Mutations in a nanobody designed against TehB

The target was the putative S-adenosyl-L-methionine-dependent methyltransferase TehB from Pseudomonadota.

Target sequence: MNKATYFNEKYGMTVTHSAVVATVEEHGVKPTTALDLGCGQGRNALYLALNGFDVTACDYNPSGVSQLADLAAHENLPMNTLTYDMNQAQIQGEYGLMVATVVFMFLQRERVPAILADMQAHTVSGGYNLIVSAMDTADYPCHMPFSFTFKENELREYYADWEMVEYREEIGSMHARDANGNPVQLKFVTMLARKP

Starting nanobody, numbered sequentially along the chain: QVQLQESGGGLVQPGGSLRLSCAASGSKYYFLLMGWYRQDPGKGRELVALIAPGGVIKYAGSVKGRFTISRDNAKNTVYLEMSSLKPEDTAVYYCNALAHISDNTFEEFWGQGTQVTVSS

This is the structural model for those sequences.
Amino acid sequence: MNKATYFNEKYGMTVTHSAVVATVEEHGVKPTTALDLGCGQGRNALYLALNGFDVTACDYNPSGVSQLADLAAHENLPMNTLTYDMNQAQIQGEYGLMVATVVFMFLQRERVPAILADMQAHTVSGGYNLIVSAMDTADYPCHMPFSFTFKENELREYYADWEMVEYREEIGSMHARDANGNPVQLKFVTMLARKP
Amino acid sequence: QVQLQESGGGLVQPGGSLRLSCAASGSKYYFLLMGWYRQDPGKGRELVALIAPGGVIKYAGSVKGRFTISRDNAKNTVYLEMSSLKPEDTAVYYCNALAHISDNTFEEFWGQGTQVTVSS
């Protein structure tokens, strides 16, 4: 079975983010406790569970969290689920891997420094943070109405004393068009960082 | 196929109230943003309000304090409570939703629009 596409093929869910797949399959991060922040339907959480991670999946949407818990139980996949508002910056427990893909754009800008500090504090020594988020840069200004975007190098600076296993700032796309009919383009940051 | 269905538009006197709703159907997607835009004839669409699953992101300055956006995540439905309506609020109001498709790719969906007319 292809673990990255299993739930897409069986249930029509979004495929696992390629950065999450790379963390496990390319960078060789071994099963450990994992926290999926802003888990949505569970595209990343379910993949991590299939790979033997001890997964906690959380999201603000309680009905989505409940549906994920039911699906995990149906598939005999152990998983902890809870409703959690990331803006609170009050993670409970400690984790070997934290994942936040496509979630920071919807957080309160004023809270982001506290949220990142909280994630760092609750990551075990030798553990990882994986973050993927939209950017607003001079060469690719973000015109999407996101509540938060990273500036060039901003995320790297928050993790300056961590090991950068992977760090990329590259163009993404949207299925949306500007006034001239061109695809909307903006940059995304992908960071996999390891705590000393 | 995702469809956004607006309801609640109509004709109202200045100072009146209306409630717009928009339900998403056919959804296999997780909607990250839902909200409302409006358009006067001959102009581009302007943002009115946006809401994420975790709360309100933005109101246009011209509606702040008079309009309230909310969403029912279980029903994939977004609402706009409009009060203290003014003739300048007259517009076609469009429901908008942003879904995450894969990796760093998003798809935007639009309703067909509902007319709000505030008679002077």

All structures and binding effects described here were computed; none were measured.

1. The first mutant carried Asn104Thr in the binder's CDR3, where the asparagine hydrogen-bonded to target His17 and rested against target Phe188. It was inferior to the start by the score, so the start remained the working design. Threonine kept the Phe188 contact but lost the hydrogen bond, probably because its hydroxyl sits closer to the backbone than the asparagine amide does.

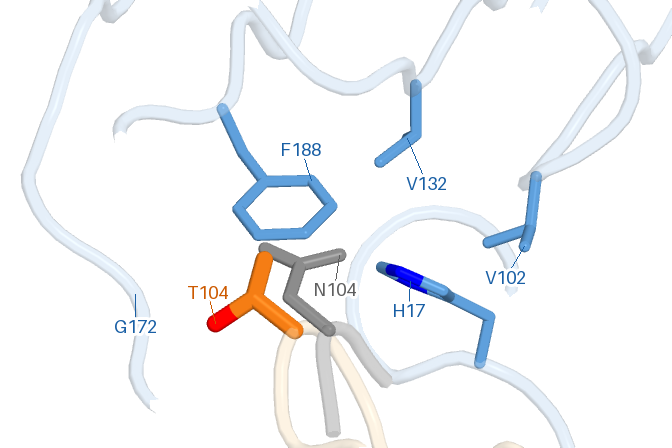
Asn104Thr, with the old side chain in gray, the new one in orange, and target residues including His17 and Phe188 in blue. The close-ups each come from a single predicted structure, whose polar contacts are dashed; only those that persist from model to model count as bonds in the text.

2. Leu32Asn in CDR1 was paired with His100Asn in CDR3. The leucine lay against target Phe106, while the histidine hydrogen-bonded to target Arg43 and touched target Val102. The pair was predicted to stabilize the complex and entered the working design. Both asparagines preserved those contacts. The binder's own Phe106 now also met target Phe106 and Phe146, while binder Leu33 lost Phe146. The compact side chains may have let these rings settle together, though neither mutation was tested alone.

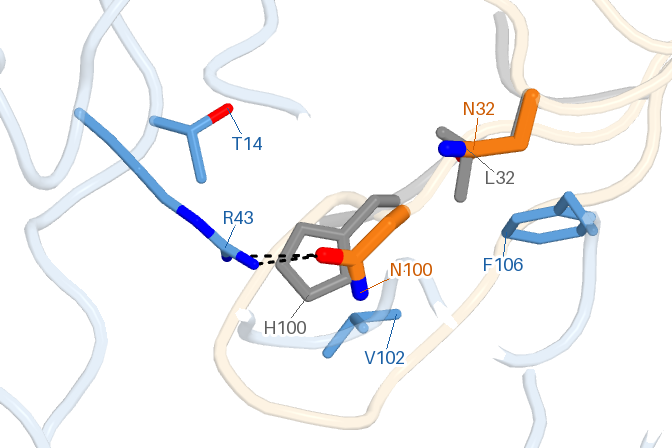
Leu32Asn and His100Asn, with target Thr14, Arg43, Val102 and Phe106.

3. Ile101Leu and Phe106Ser both fell in CDR3. Ile101 touched target His175. Binder Phe106 sat among target Val102, Met105, Phe106, Phe146, Met174 and Phe188, with a backbone hydrogen bond to the backbone of His175. This mutant was far inferior by the score and was dropped. Leu101 only grazed target Thr14 and His175, and Ser106 retained just Met174 and the backbone bond. Binder Asn104 also lost its bond to target His17. The likeliest cause was that a small, polar serine left a hydrophobic pocket largely empty.

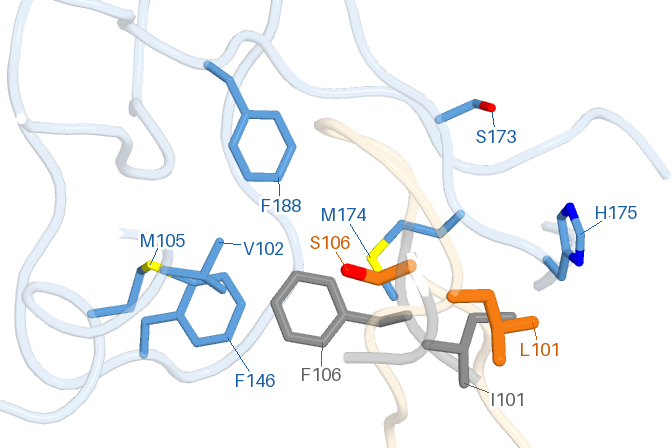
Ile101Leu and Phe106Ser, with target residues including Met105, Met174, His175 and Phe188.

4. Tyr30Gln in CDR1 came with Lys58Gln in CDR2. The tyrosine contacted target Gly40, Gln41 and Asn61 and hydrogen-bonded to Asp59; the lysine had no consistent partner on the target. The mutant was superior by the score and became the working design. Gln30 kept only Gly40, whereas Gln58 formed a hydrogen bond to the backbone of target Pro145. That bond may have outweighed the lost tyrosine contacts, but the two effects were not separated.

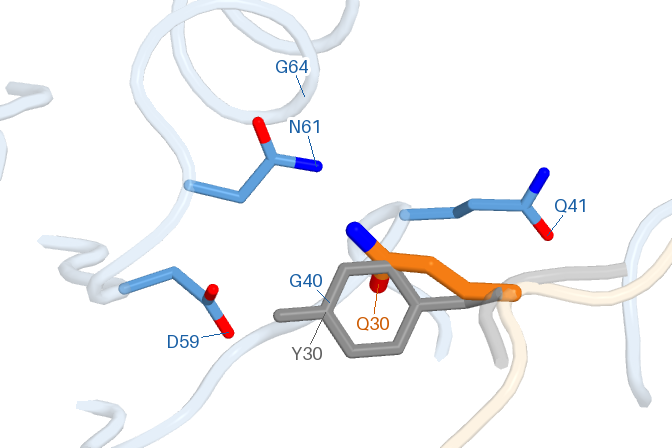
Tyr30Gln, with target residues including Gly40, Gln41, Asp59 and Asn61.

5. Leu50Ser in CDR2 and Thr105Asn in CDR3 replaced residues lying against target Pro145 and His175, respectively. The score was essentially unchanged, and neither was kept. Ser50 still met Pro145, while Asn105 only brushed target Ser173. Gains elsewhere, including a bond from binder Gln58 to the target Phe146 backbone, may have offset losses such as the contact between binder Asn73 and target Asn61.

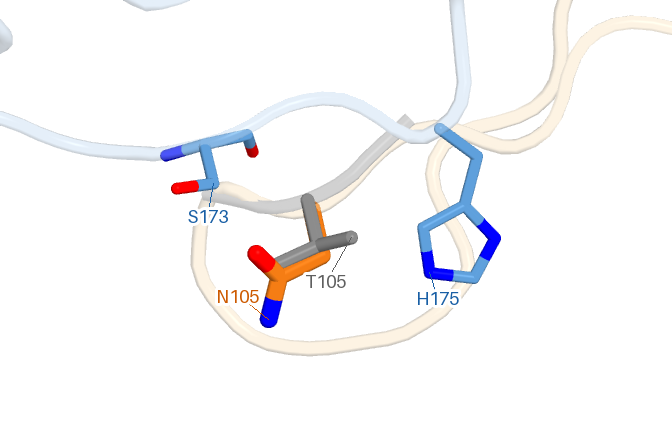
Thr105Asn, with target Ser173 and His175.

6. Glu107Arg reversed the charge of a CDR3 residue that lightly touched target His175. It was predicted to leave stability about the same, so glutamate stayed. Arginine made the same marginal contact, suggesting that charge mattered little here.

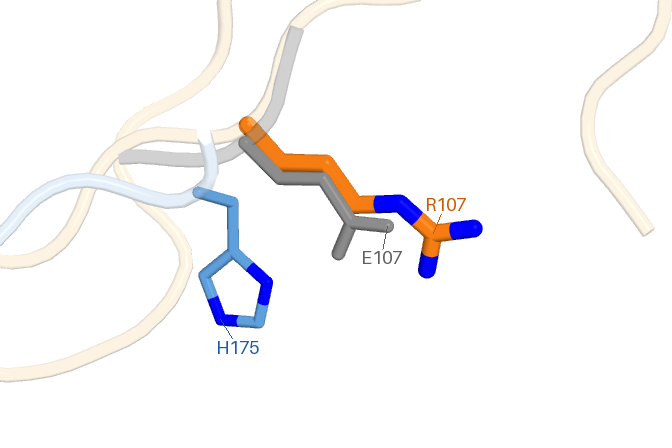
Glu107Arg beside target His175.

7. Gln30Thr and Asn32Ile altered CDR1, where Gln30 touched target Gly40 and Asn32 touched target Phe106. Together they were predicted to destabilize the complex and were set aside. Thr30 hydrogen-bonded to target Gln41, and Ile32 still met target Phe106, now joined by binder Ala52 and Pro53. Binder Leu33 regained target Phe146, but binder Phe106 lost both target Phe106 and Phe146. As with the original leucine, a branched hydrophobic residue at 32 may have disfavored that aromatic cluster, although Thr30 could also have contributed.

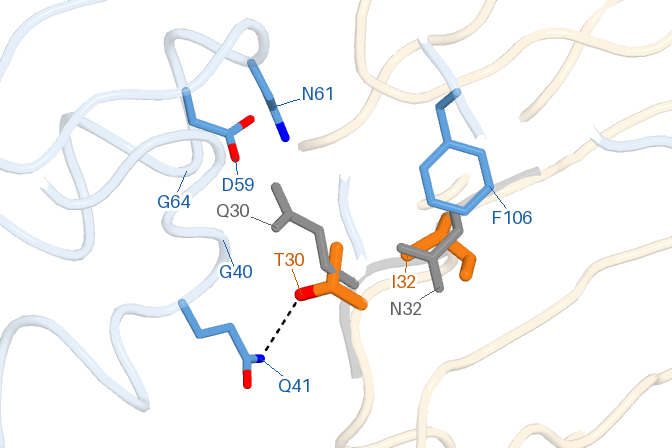
Gln30Thr and Asn32Ile, with target residues including Gly40, Gln41 and Phe106.

8. Gln30Glu exchanged the CDR1 amide next to target Gly40 for a carboxylate. The mutant was level with the working design by the score and was not adopted. Glutamate touched target Gly40 and Gln41 but lay near the negatively charged Asp59, so repulsion may have cancelled any benefit from the added contact.

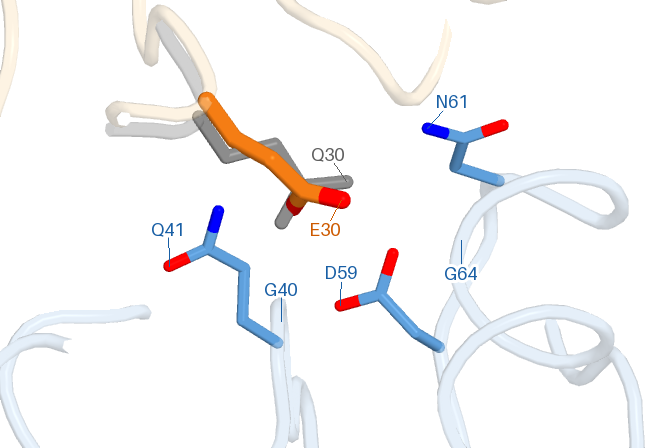
Gln30Glu, with target residues including Gly40, Gln41 and Asp59.

9. Pro53Ser changed a CDR2 residue in glancing contact with target Tyr60. It was predicted to stabilize the complex and was carried forward. Serine itself still only skimmed Tyr60, but nearby binder Val56 gained contact with target Gln108. Proline's ring restricts the backbone, so its removal plausibly let the loop fit the target more closely.

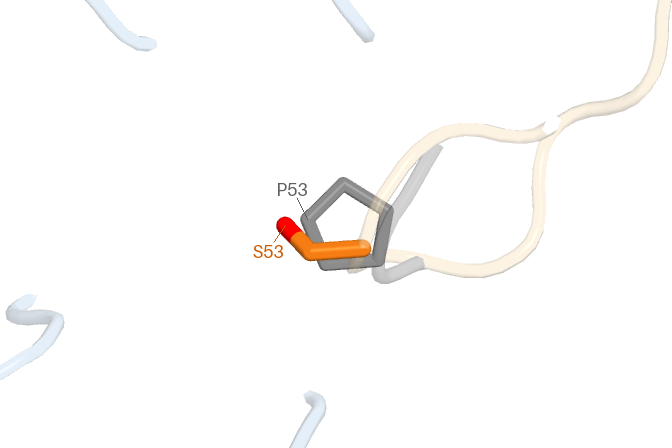
Pro53Ser, with no target residue near enough to be drawn.

10. Asn104Asp replaced the CDR3 asparagine that bonded to target His17 and leaned on target Phe188. By the score it made no clear difference, and asparagine was retained. Aspartate preserved both interactions. Taken with the threonine mutant, this suggested that side-chain shape and reach to His17 mattered more than charge.

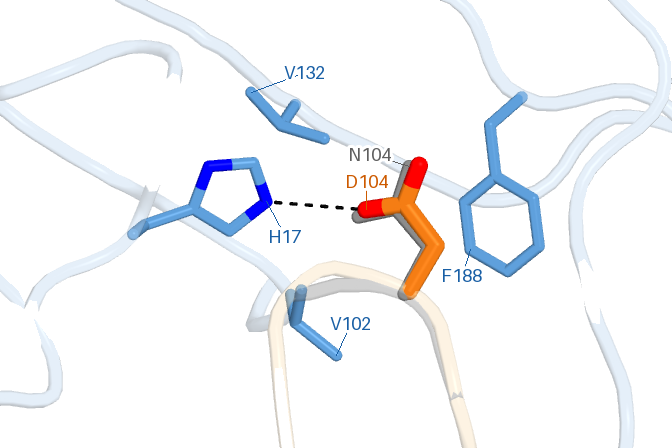
Asn104Asp, with target His17, Val102, Val132 and Phe188.

11. Leu33Val in CDR1 was combined with Ile101Gln in CDR3. Leu33 rested on target Phe106, and Ile101 grazed target Thr14. Inferior by the score, the mutant was discarded. Val33 still reached Phe106, Gln101 lightly touched target Thr14 and Arg43, and binder Thr105 lost contact with target His175. Reduced hydrophobic bulk may have loosened the fit, but the contacts did not show which mutation was responsible.

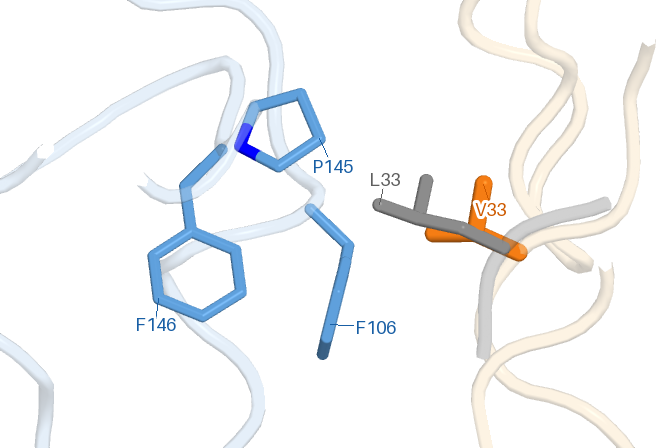
Leu33Val, with target Phe106, Pro145 and Phe146.

12. Gln58Leu replaced the CDR2 residue bonded to the target Pro145 backbone, and Phe106Trp replaced the CDR3 ring in the hydrophobic pocket. The pair was predicted to destabilize the complex greatly and was not kept. Leucine, whose side chain cannot hydrogen-bond, merely brushed Pro145. Tryptophan held the backbone bond to target His175 and all the pocket contacts except Phe146. A ring too large for the pocket and the lost Gln58 bond could both have contributed, though the contacts alone hardly explained so large an effect.

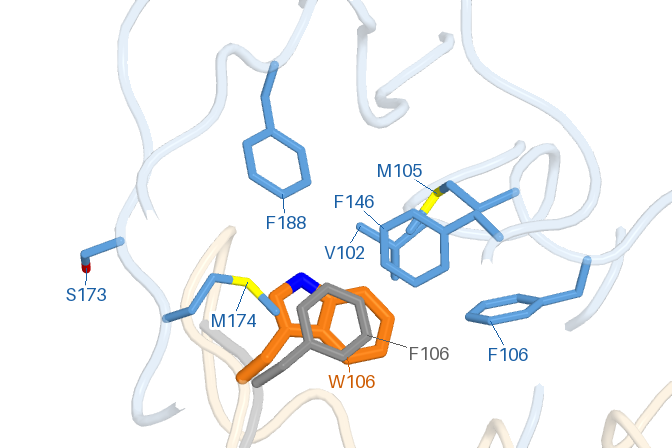
Binder Phe106Trp, with target residues including Met105, Phe106, Phe146 and Phe188.

13. Ser102Ala and Phe106His were made together in CDR3. Ser102 skimmed target Thr14 and Arg43, while binder Phe106 occupied the pocket. By the score the result was far inferior, and the working design stood. Alanine made the same faint contacts as serine. Histidine kept target Met174, Phe188 and the backbone bond, but lost target Val102, Met105, Phe106 and Phe146. Its smaller, more polar ring probably suited this nonpolar site poorly.

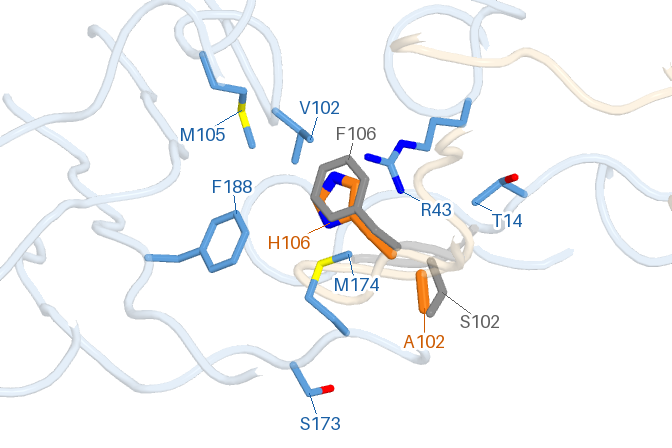
Ser102Ala and Phe106His, with target residues including Thr14, Arg43, Met174 and Phe188.

14. Leu33Trp enlarged the CDR1 residue on target Phe106, and Gly55Met added a side chain where CDR2 grazed target Tyr60. Predicted stability hardly moved, and neither mutation was adopted. Trp33 spread across target Phe106, Met144, Pro145 and Phe146, and Met55 reached target Leu107 and Gln108. However, binder Val56 lost those same partners, Leu107 and Gln108, and binder Gln58 lost its bond to Pro145. The extra bulk apparently traded existing interactions for new ones of similar value.

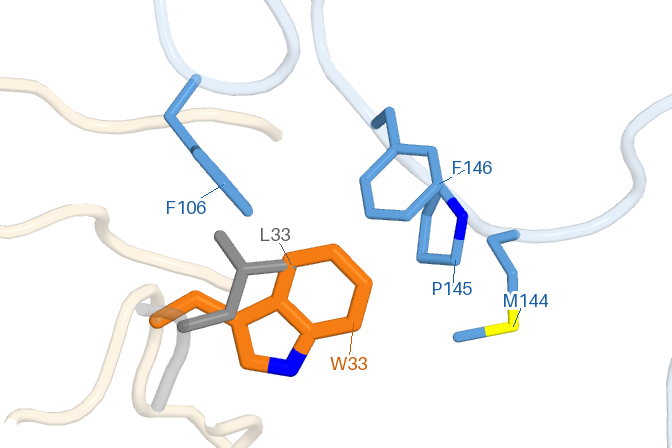
Leu33Trp, with target Phe106, Met144, Pro145 and Phe146.

15. Thr105Ser and Phe106Pro changed adjacent CDR3 residues. Thr105 touched target His175 and bonded to the Ser173 backbone, beside binder Phe106 in its pocket. A large destabilization was predicted, and both mutations were dropped. Serine kept only the Ser173 bond, and proline touched only target Met174. Binder Asn100 also switched its hydrogen bond from target Arg43 to the Val102 backbone. Proline has neither an aromatic ring nor a backbone NH, which likely explained the lost pocket contacts and the missing bond to His175.

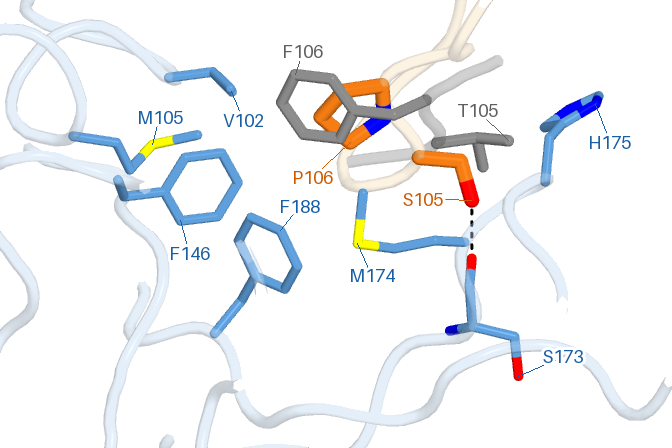
Thr105Ser and Phe106Pro, with target residues including Ser173, Met174, His175 and Phe188.

16. Gly55Ala in CDR2 and Ile101Phe in CDR3 replaced residues that scarcely reached target Tyr60 and Thr14, respectively. The mutant was comparable by the score and was not carried forward. Ala55 settled against Tyr60, and Phe101 against target His175. These contacts may have been too peripheral to add much.

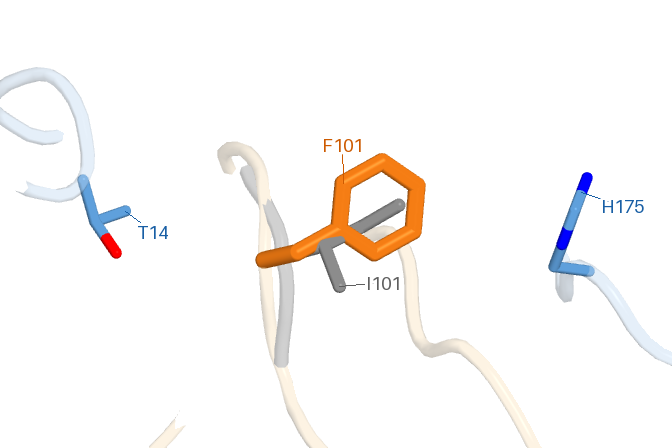
Ile101Phe, with target Thr14 and His175.

17. Ser53His in CDR2 accompanied Ser102Thr in CDR3. Ser53 had brushed target Tyr60, and Ser102 target Thr14 and Arg43. The pair was predicted neither to stabilize nor to destabilize the complex appreciably, so both serines stayed. His53 hydrogen-bonded to target Asp59 and touched Asn61, Thr102 remained marginal, and binder Leu98 gained target Phe146. The contacts did not explain why these additions brought no benefit.

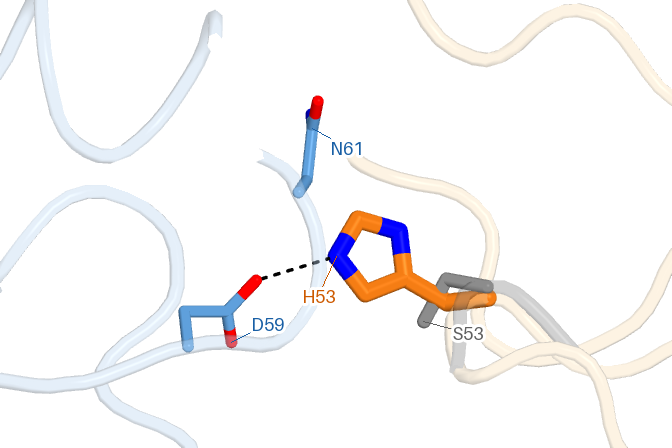
Ser53His, with target Asp59 and Asn61.

The best design overall was mutant 9, which carried Tyr30Gln, Leu32Asn, Pro53Ser, Lys58Gln and His100Asn. It was far superior to the start by the score, and its interface was predicted with confidence.

Final sequence: QVQLQESGGGLVQPGGSLRLSCAASGSKYQFNLMGWYRQDPGKGRELVALIASGGVIQYAGSVKGRFTISRDNAKNTVYLEMSSLKPEDTAVYYCNALANISDNTFEEFWGQGTQVTVSS

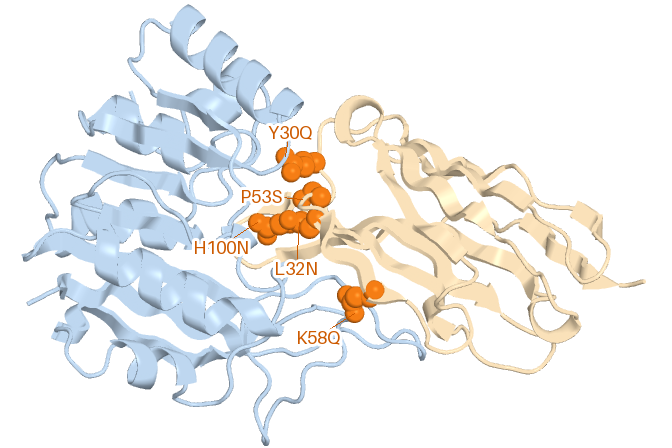
The final complex, with the target in pale blue, the binder in pale orange, and side chains that differ from the start as orange spheres.

Above all, the predictions favored phenylalanine at binder position 106, with its ring among target Val102, Met105, Phe106, Phe146, Met174 and Phe188 and its backbone bonded to His175. Every mutant with serine, histidine, proline or tryptophan there was far inferior, although each also carried another mutation. Around this anchor, the favored CDR3 used small polar side chains: Asn100 bonded to target Arg43, Asp103 (never varied) to target Ser18, asparagine or aspartate at 104 to target His17, and Thr105 to the target Ser173 backbone.

In the binder's other loops, the predictions favored Asn32 and Leu33 against target Phe106, serine over proline at 53, Val56 against target Leu107 and Gln108, and Gln58 bonded to the target Pro145 backbone. Of the retained mutations, only Pro53Ser was tested alone.

Besides replacing binder Phe106, the changes to avoid were threonine at 104 and the pairs Gln30Thr with Asn32Ile and Leu33Val with Ile101Gln. Altered charge at 30 or 107 brought no predicted gain, nor did the mutants with added bulk at 33, 53, 55 or 101. The predictions favored a well-fitted hydrophobic pocket with its neighboring hydrogen bonds intact.